Biochemist: The target is the HicB-like domain of a bacterial antitoxin: MRYTVVFSRCRDRGYQAYFPAFPEITVWYPTERQCRTAAPAALAVHLEGLRALGEPVPDDVEVVQSHVSVPV

The starting antibody Fv is: VH: QVHLVQSGAEVKEPGSSVTVSCKASGGTFSRATYSWVRQAPGQGLEWMGGIIPRYGYATSAQRFQGRVTFTADESTTTVYMDLSSLRSDDTAVYYCARPDPSLRGGFYSEFIQYLASWGQGTLVTVSS VL: EIVMTQSPATLSLSSGERATLSCRASRSVLIVLAWYQQKPGQAPRLLIYDASLRFTGFSARFAGSGSGTEFTLTISSLQSEDSAIYYCQQALNPLLLTFGQGTKVEIK

In silico complex, binder last:
């Protein structure tokens, strides 16, 4: 089973991971390597919890990246 | 901060039952998972099971199935452990514990069970 | 059930020495591992979570490491107040937690 994850660099010299299908999960670590290691652990714990409760597991939400410009 | 206050020590006869209460304050009650962990004299920590009050969902470790029941009362923010058919090897300190969603750094899921808050413990003595 | 096994059972060291405590899981728990410190007559205290993150109230002398099935807690310069029993605990299965049997750390 596979879900989209987005890694982003934070303003305060850290990294976060975001799962579009699971906005309630947060992942935050000082380095990208730690964040990439923790992301599957966060998802695994969450899926185990949903399964135990008999709650539905959402479908993946895909991401399309783009840029927009604003006048300043 | 979450504070957990447990009911007082009990002395019980073999074959009887005991109820230990755990009143929570200072956090969100209904979405937290409350675990029960016991410790016999001179022994290690043994997870017994737990409850998620919002879902009314309770689970127990296999060795306690059929003897333990976990319940919650949202109006008093209290969780309960009922252990029946007591025997001398049930003599232990019983703790309630829960995670604290305010942990800084790392990852968070509502199901993560790092037990940051613990009650003071309740000694249950089963006389022989 | 994920069985957690700690070693050694007892670790007797002099003040200022480095203590190394081991925890092994019967199957991978990824990084979903906590360590607890318990002193006599007290409830356990959360010490380490996510295998390596230190909980508030503990000195930087405490460090956790590992992933998968092998984990280590290190106390870099043992102090008298560190005399306690230390437990590891997996939380990968959030509705079937398991603890190691504990490692007692004592000062000679």
């Amino acid at each position: 089973m596979r879900y989209t994850v987005v890694f982003s660099r934070c303003r305060d010299r850290g990294y976060q991971a975001y799962f579009p299908a699971f906005p309630e999960i947060t992942v935050w670590y000082p380095t990208e390597r730690q964040c990439r290691t923790a992301a599957p652990a966060a998802l695994a714990v969450h899926l185990e919890g949903l399964r135990a409760l008999g709650e539905p597991v959402p479908d993946d939400v895909e991401v399309v990246q783009s840029h927009v410009s604003v006048p300043v | 901060q979450v504070h957990l206050v447990q009911s007082g020590a009990e002395v019980k006869e073999p074959g009887s039952s005991v109820t230990v209460s755990c009143k929570a304050s200072g956090g969100t009650f209904s979405r937290a998972t409350y675990s029960w962990v016991r410790q016999a004299p001179g022994q290690g920590l043994e997870w017994m099971g737990g409850i998620i009050p919002r879902y009314g969902y309770a689970t127990s470790a296999q060795r306690f199935q059929g003897r333990v029941t976990f319940t919650a009362d949202e109006s008093t923010t209290t969780v309960y452990m009922d252990l029946s058919s007591l025997r001398s090897d049930d003599t232990a300190v019983y703790y309630c514990a829960r995670p604290d969603p305010s942990l800084r750094g790392g990852f968070y899921s509502e199901f993560i069970q790092y037990l940051a808050s613990w009650g003071q413990g309740t000694l249950v003595t089963v006389s022989s | 059930e994920i069985v957690m096994t700690q070693s050694p059972a007892t670790l007797s060291l002099s003040s200022g020495e480095r203590a190394t405590l081991s925890c092994r899981a019967s199957r991978s728990v990824l990084i979903v591992l906590a360590w607890y410190q318990q002193k006599p007559g007290q409830a356990p205290r959360l010490l380490i979570y996510d295998a390596s993150l230190r909980f508030t109230g503990f000195s930087a002398r405490f460090a956790g490491s590992g992933s998968g099935t092998e984990f280590t807690l290190t106390i870099s310069s043992l102090q008298s107040e560190d005399s306690a029993i230390y437990y590891c605990q997996q939380a990968l299965n959030p509705l079937l937690l398991t603890f190691g049997q504990g490692t007692k750390v004592e000062i000679k």

Where do they meet?

Structural biologist: CDR-H3 pairs with the target's backbone at Thr26 and Trp28, and both chains cover a helical face from Ala38 to Leu53. Heavy and light residues carry H: and L:, numbered sequentially along each chain; unprefixed residues are the target's. All structures and effects here are computed, with none measured experimentally.

Biochemist: What does H:glycine 106 to asparagine do?

Structural biologist: The mutant ranks worse. The backbone hydrogen bond to Trp28 survives, so the contacts don't explain the drop.

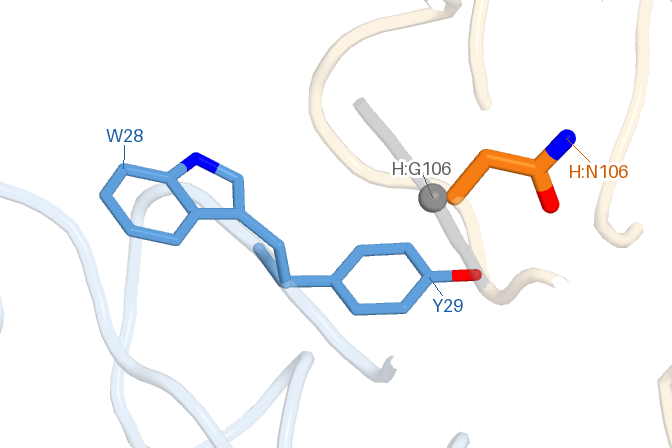
H:glycine 106 to asparagine near Trp28 and Tyr29, with the old side chain gray, the new orange and target residues blue. In every panel, a dashed line is a polar contact in that particular model; the description keeps to bonds found in a majority of the models.

Biochemist: And H:phenylalanine 107 to tryptophan?

Structural biologist: Predicted affinity is lower. Both rings rest on Val27, Ala41, Ala42 and Val45, but H:Ser109 stops packing against His46. The larger ring may nudge the loop.

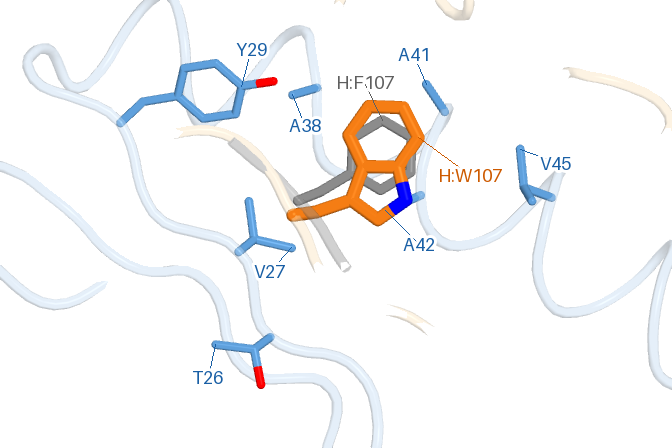
H:phenylalanine 107 to tryptophan among Val27, Ala41, Ala42 and Val45.

Biochemist: H:glycine 106 to serine?

Structural biologist: It ranks far worse, with no reliable binding mode. Since asparagine is bigger yet costs less, backbone geometry may matter more than size in pairing with Trp28.

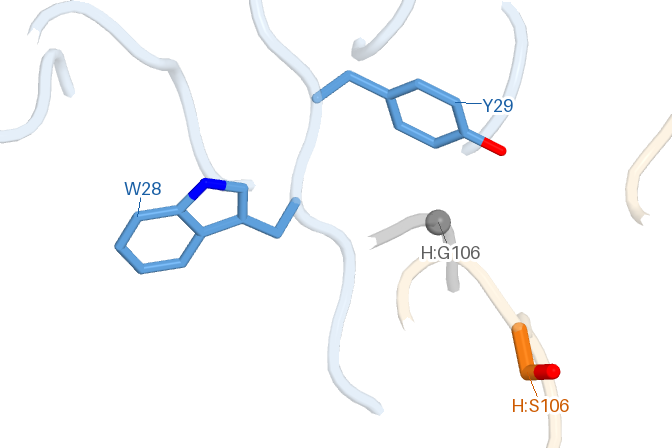
H:glycine 106 to serine near Trp28 and Tyr29, overlaid on the baseline pose.

Biochemist: Suppose H:phenylalanine 107 to tryptophan comes with H:serine 109 to valine.

Structural biologist: That is expected to be a much weaker binder, and its placement is uncertain. Tryptophan is already unfavorable alone, and valine lacks the hydroxyl serine offers His46.

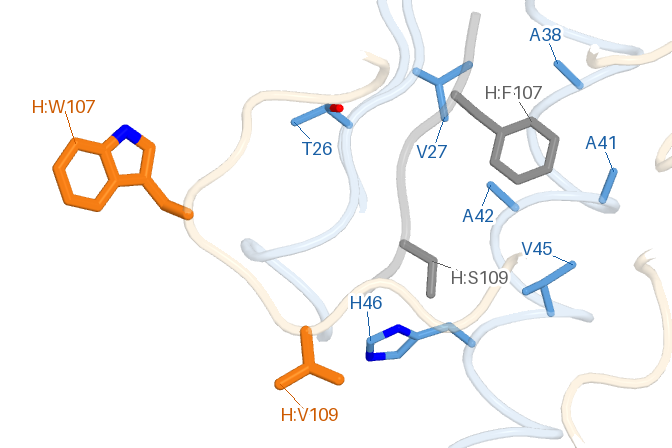
H:phenylalanine 107 to tryptophan and H:serine 109 to valine near Val27, Val45 and His46, overlaid on the baseline pose.

Biochemist: What about H:isoleucine 52 to glutamate with H:serine 109 to glycine?

Structural biologist: Predicted affinity is far lower, and no dependable complex emerges. Glutamate brings charge where isoleucine grazes Leu53, while glycine removes the side chain bonding to His46. Either could be responsible.

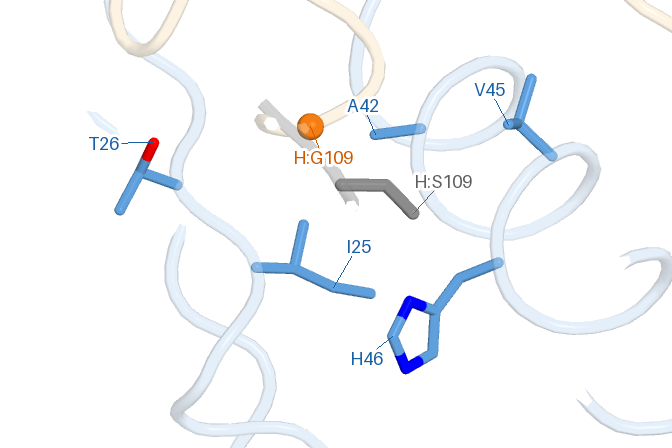
H:serine 109 to glycine near Val45 and His46, overlaid on the baseline pose.

Biochemist: H:tyrosine 108 to tryptophan, plus L:aspartate 50 to proline?

Structural biologist: This pair ranks better and becomes the baseline. H:Trp108 keeps the backbone bond to Thr26. Aspartate's hydrogen bond to Tyr29 gives way to bonds from the backbones of L:Pro50 and L:Ala51. Val45 gains L:Pro94 as a contact but loses H:Phe107. This mutant alone can't apportion the credit.

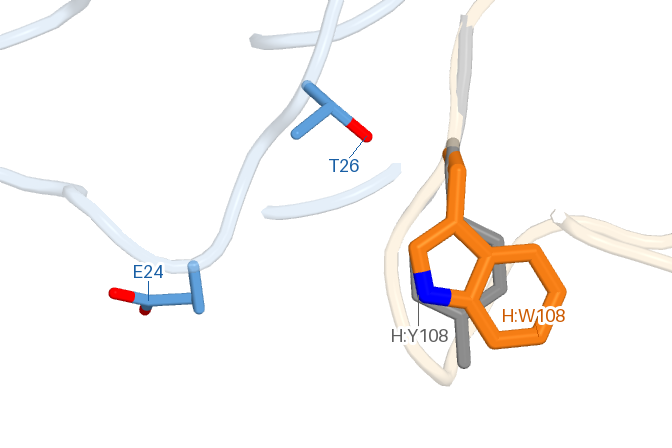
H:tyrosine 108 to tryptophan beside Glu24 and Thr26.

Biochemist: How about H:arginine 104 to glutamate and L:isoleucine 31 to tyrosine?

Structural biologist: They rank far worse, leaving no trustworthy pose. Arginine lies against Trp28 in the baseline, and isoleucine against Ala38 and Ala41. The charge reversal or a bulky ring on those alanines could be at fault.

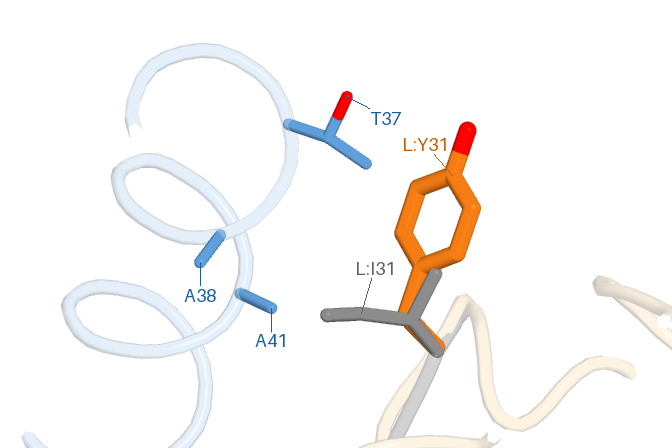
L:isoleucine 31 to tyrosine near Thr37, Ala38 and Ala41, overlaid on the baseline pose.

Biochemist: L:isoleucine 31 to valine with L:alanine 91 to valine?

Structural biologist: A weaker binder is expected. The shorter L:Val31 only brushes the alanines that isoleucine covers, and L:Val91, like alanine, hardly reaches Val45. H:Phe107 regains Val45 while L:Pro94 loses it. Thinner packing is plausibly the cost, though the mutations aren't separated.

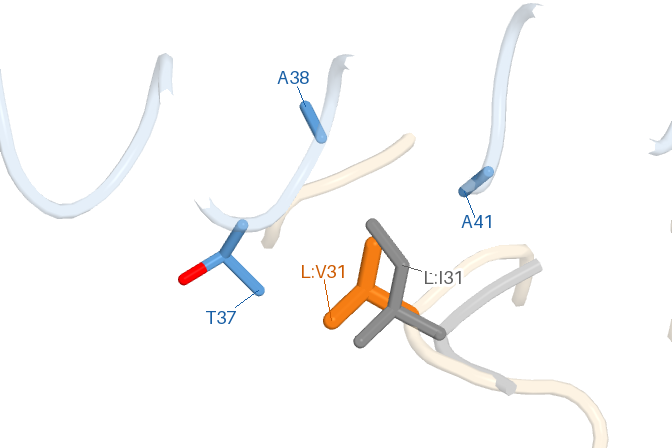
L:isoleucine 31 to valine beside Thr37, Ala38 and Ala41.

Biochemist: What happens with H:glycine 105 to tyrosine?

Structural biologist: Predicted affinity is much higher, and this is the new baseline. Glycine scarcely meets Trp28, whereas tyrosine packs against Arg13, Trp28, Tyr29 and Pro30 and hydrogen-bonds to Arg13's backbone. H:Arg104 also gains bonds to Asp12 and Arg13. The ring seems to fill unused surface and settle its neighbor.

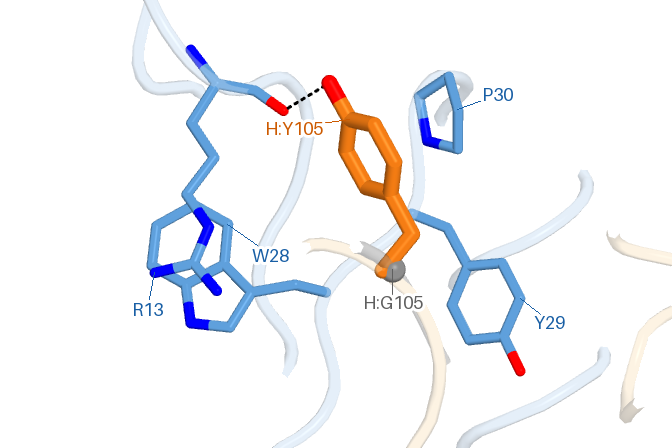
H:glycine 105 to tyrosine among Arg13, Trp28, Tyr29 and Pro30.

Biochemist: And reverting L:proline 50 to aspartate?

Structural biologist: The ranking is essentially unchanged, so proline stays. Aspartate bonds to Tyr29 again, while L:Ala51 loses its hold there and L:Ile31 loses Ala41. That suggests H:Trp108 supplies the earlier pair's gain, although the background now differs.

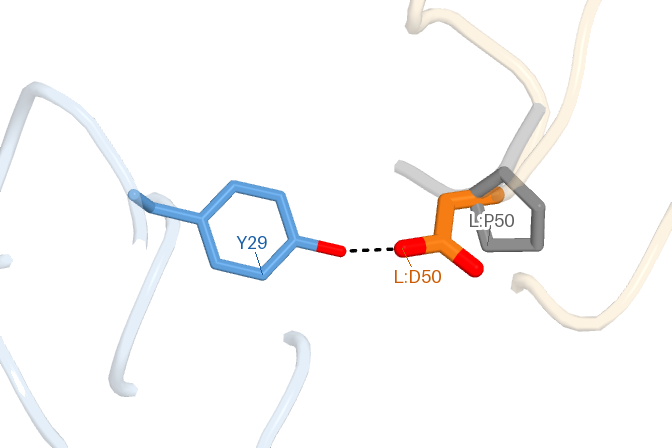
L:proline 50 to aspartate beside Tyr29.

Biochemist: H:serine 109 to threonine together with H:phenylalanine 111 to tyrosine?

Structural biologist: The mutant is expected to be a stronger binder, and both mutations join the baseline. Threonine keeps the His46 hydrogen bond and adds packing on Val45, presumably through its methyl group. Tyrosine covers His46, Gly49, Leu50 and Leu53 as phenylalanine does. Either may contribute.

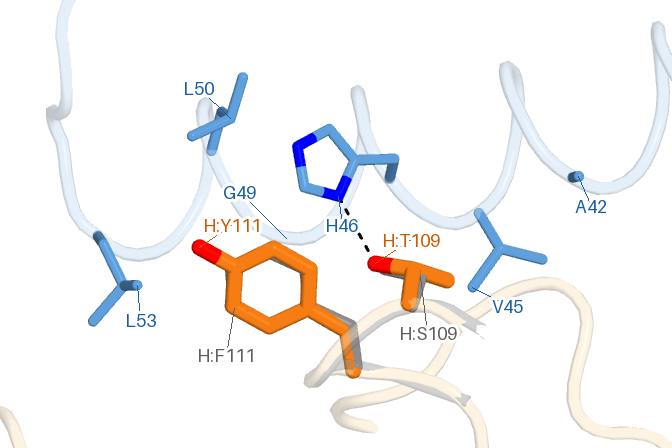
H:serine 109 to threonine and H:phenylalanine 111 to tyrosine along Val45, His46, Gly49, Leu50 and Leu53.

Biochemist: What of H:phenylalanine 107 to leucine?

Structural biologist: It ranks worse. Phenylalanine by now spans Val27, Ala41, Ala42 and Val45 again; leucine keeps only Ala42, though its backbone bonds to Tyr29. With tryptophan also unfavorable, this hydrophobic patch appears sized for a phenyl ring.

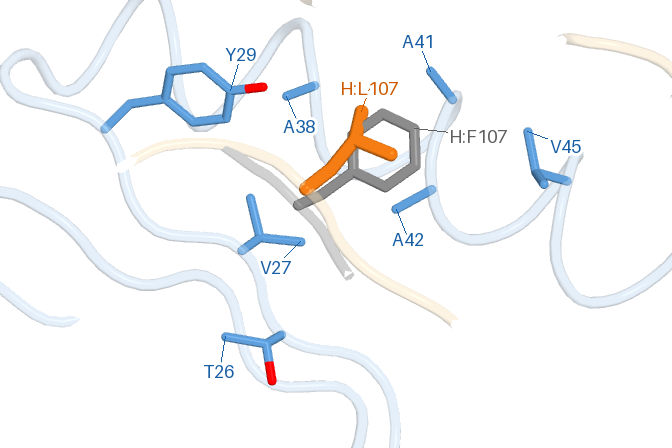
H:phenylalanine 107 to leucine among Val27, Tyr29, Ala41, Ala42 and Val45.

Biochemist: H:isoleucine 112 to glycine?

Structural biologist: Predicted affinity falls sharply, and the antibody can't be placed with confidence. Glycine gives up isoleucine's hydrophobic contact with Val45 and may also loosen the loop.

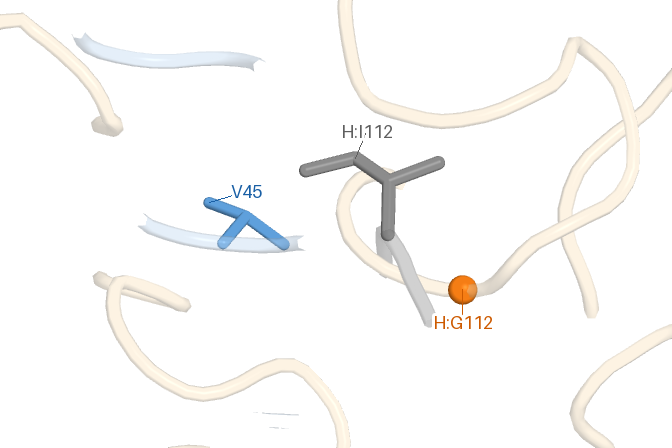
H:isoleucine 112 to glycine near Val45, overlaid on the baseline pose.

Biochemist: Take H:arginine 104 to tryptophan with H:threonine 109 to aspartate.

Structural biologist: That ranks far worse. Tryptophan still packs on Arg13 and removes a clash of positive charges, but the hydrogen bonds to Asp12 and Arg13 disappear. Aspartate holds His46 yet loses Val45. Both losses could matter.

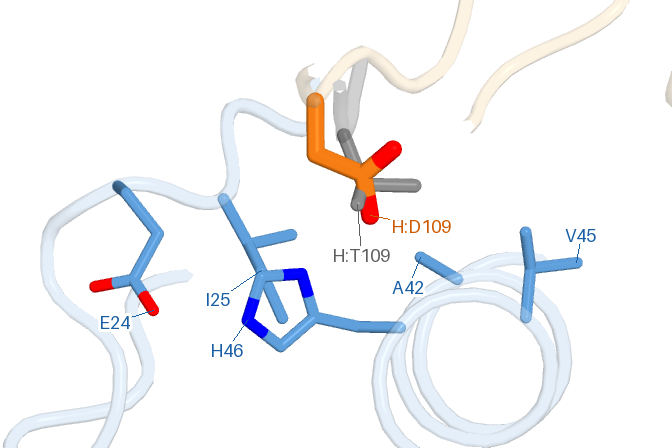
H:threonine 109 to aspartate near Val45 and His46.

Biochemist: H:tyrosine 111 to arginine and L:alanine 91 to tryptophan?

Structural biologist: Expect a much weaker binder. Arginine forms a salt bridge with Glu55 and keeps Gly49 and Leu53, but abandons His46 and Leu50. L:Trp91 still only skims Val45. H:Thr109 trades Val45 and its His46 bond for Ile25, H:Tyr55 loses Leu53, and L:Leu92 gains Val45. The salt bridge apparently can't offset this rearrangement, whichever mutation drives it.

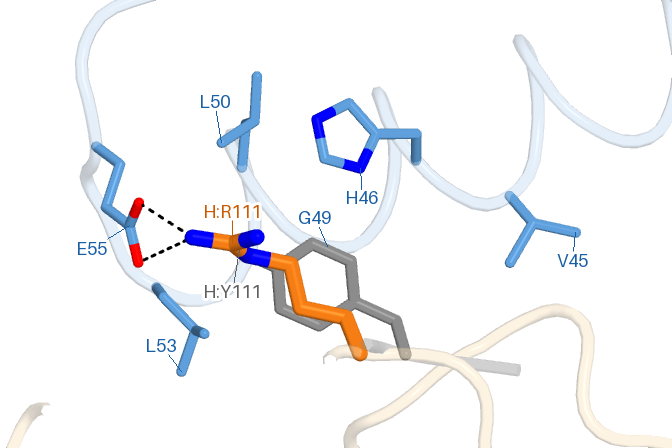
H:tyrosine 111 to arginine near His46, Gly49, Leu50, Leu53 and Glu55.

Biochemist: And H:glycine 106 to valine with H:tyrosine 111 to threonine?

Structural biologist: Predicted affinity is far lower, with no credible docking. Valine replaces the seemingly sensitive glycine paired with Trp28, and threonine is probably too short to cover the helix as tyrosine does. Their shares are unknown.

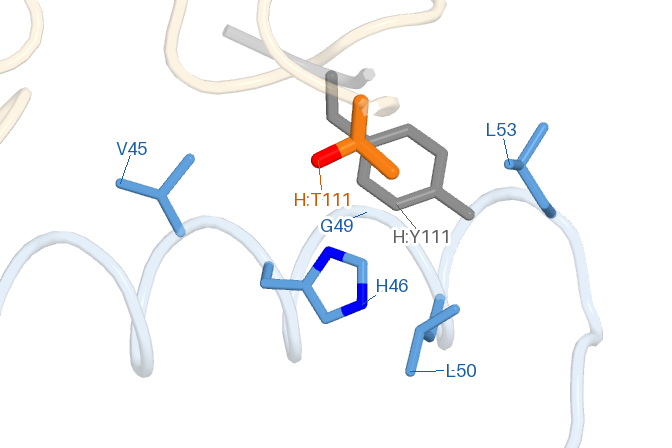
H:glycine 106 to valine is paired with H:tyrosine 111 to threonine, the latter shown near His46, Gly49 and Leu53 on the baseline pose.

Biochemist: Which design comes out on top?

Structural biologist: The one carrying H:Tyr105, H:Trp108, H:Thr109, H:Tyr111 and L:Pro50. It ranks far better than the start, with a confidently predicted interface: VH: QVHLVQSGAEVKEPGSSVTVSCKASGGTFSRATYSWVRQAPGQGLEWMGGIIPRYGYATSAQRFQGRVTFTADESTTTVYMDLSSLRSDDTAVYYCARPDPSLRYGFWTEYIQYLASWGQGTLVTVSS VL: EIVMTQSPATLSLSSGERATLSCRASRSVLIVLAWYQQKPGQAPRLLIYPASLRFTGFSARFAGSGSGTEFTLTISSLQSEDSAIYYCQQALNPLLLTFGQGTKVEIK

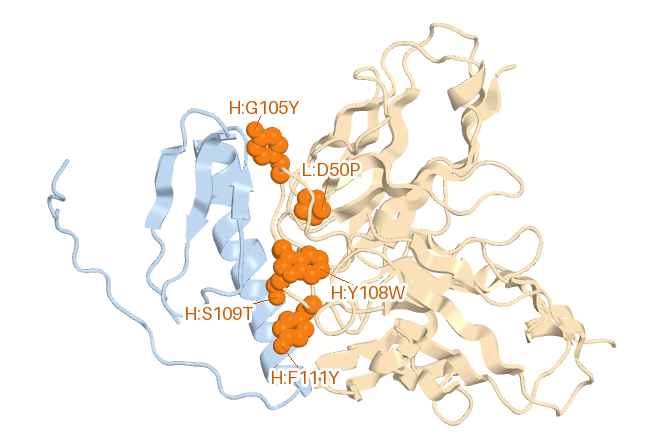
The final complex, target pale blue and binder pale orange, with side chains that differ from the start as orange spheres.

Biochemist: So what does this target want?

Structural biologist: The predictions favor a CDR-H3 that pairs backbones with Trp28 and Thr26, through H:Gly106 and H:Trp108. Beside that, H:Tyr105 covers Arg13 and Trp28 through Pro30, while H:Arg104 bonds to Asp12 and Arg13. The helix suits H:Phe107 over its alanines, a small hydroxyl-bearing residue such as H:Thr109 at His46, an aromatic like H:Tyr111 over Gly49, and hydrophobic H:Ile112 on Val45. The light chain adds L:Ile31 against Ala41, and either proline or aspartate at L:50 serves Tyr29.

The predictions argue against replacing H:Gly106, resizing H:Phe107 or stripping H:Ile112. Less certainly, since these mutations come in pairs, they disfavor replacing H:Arg104 or L:Ile31, enlarging L:Ala91, or losing the hydroxyl at H:109 or the ring at H:111.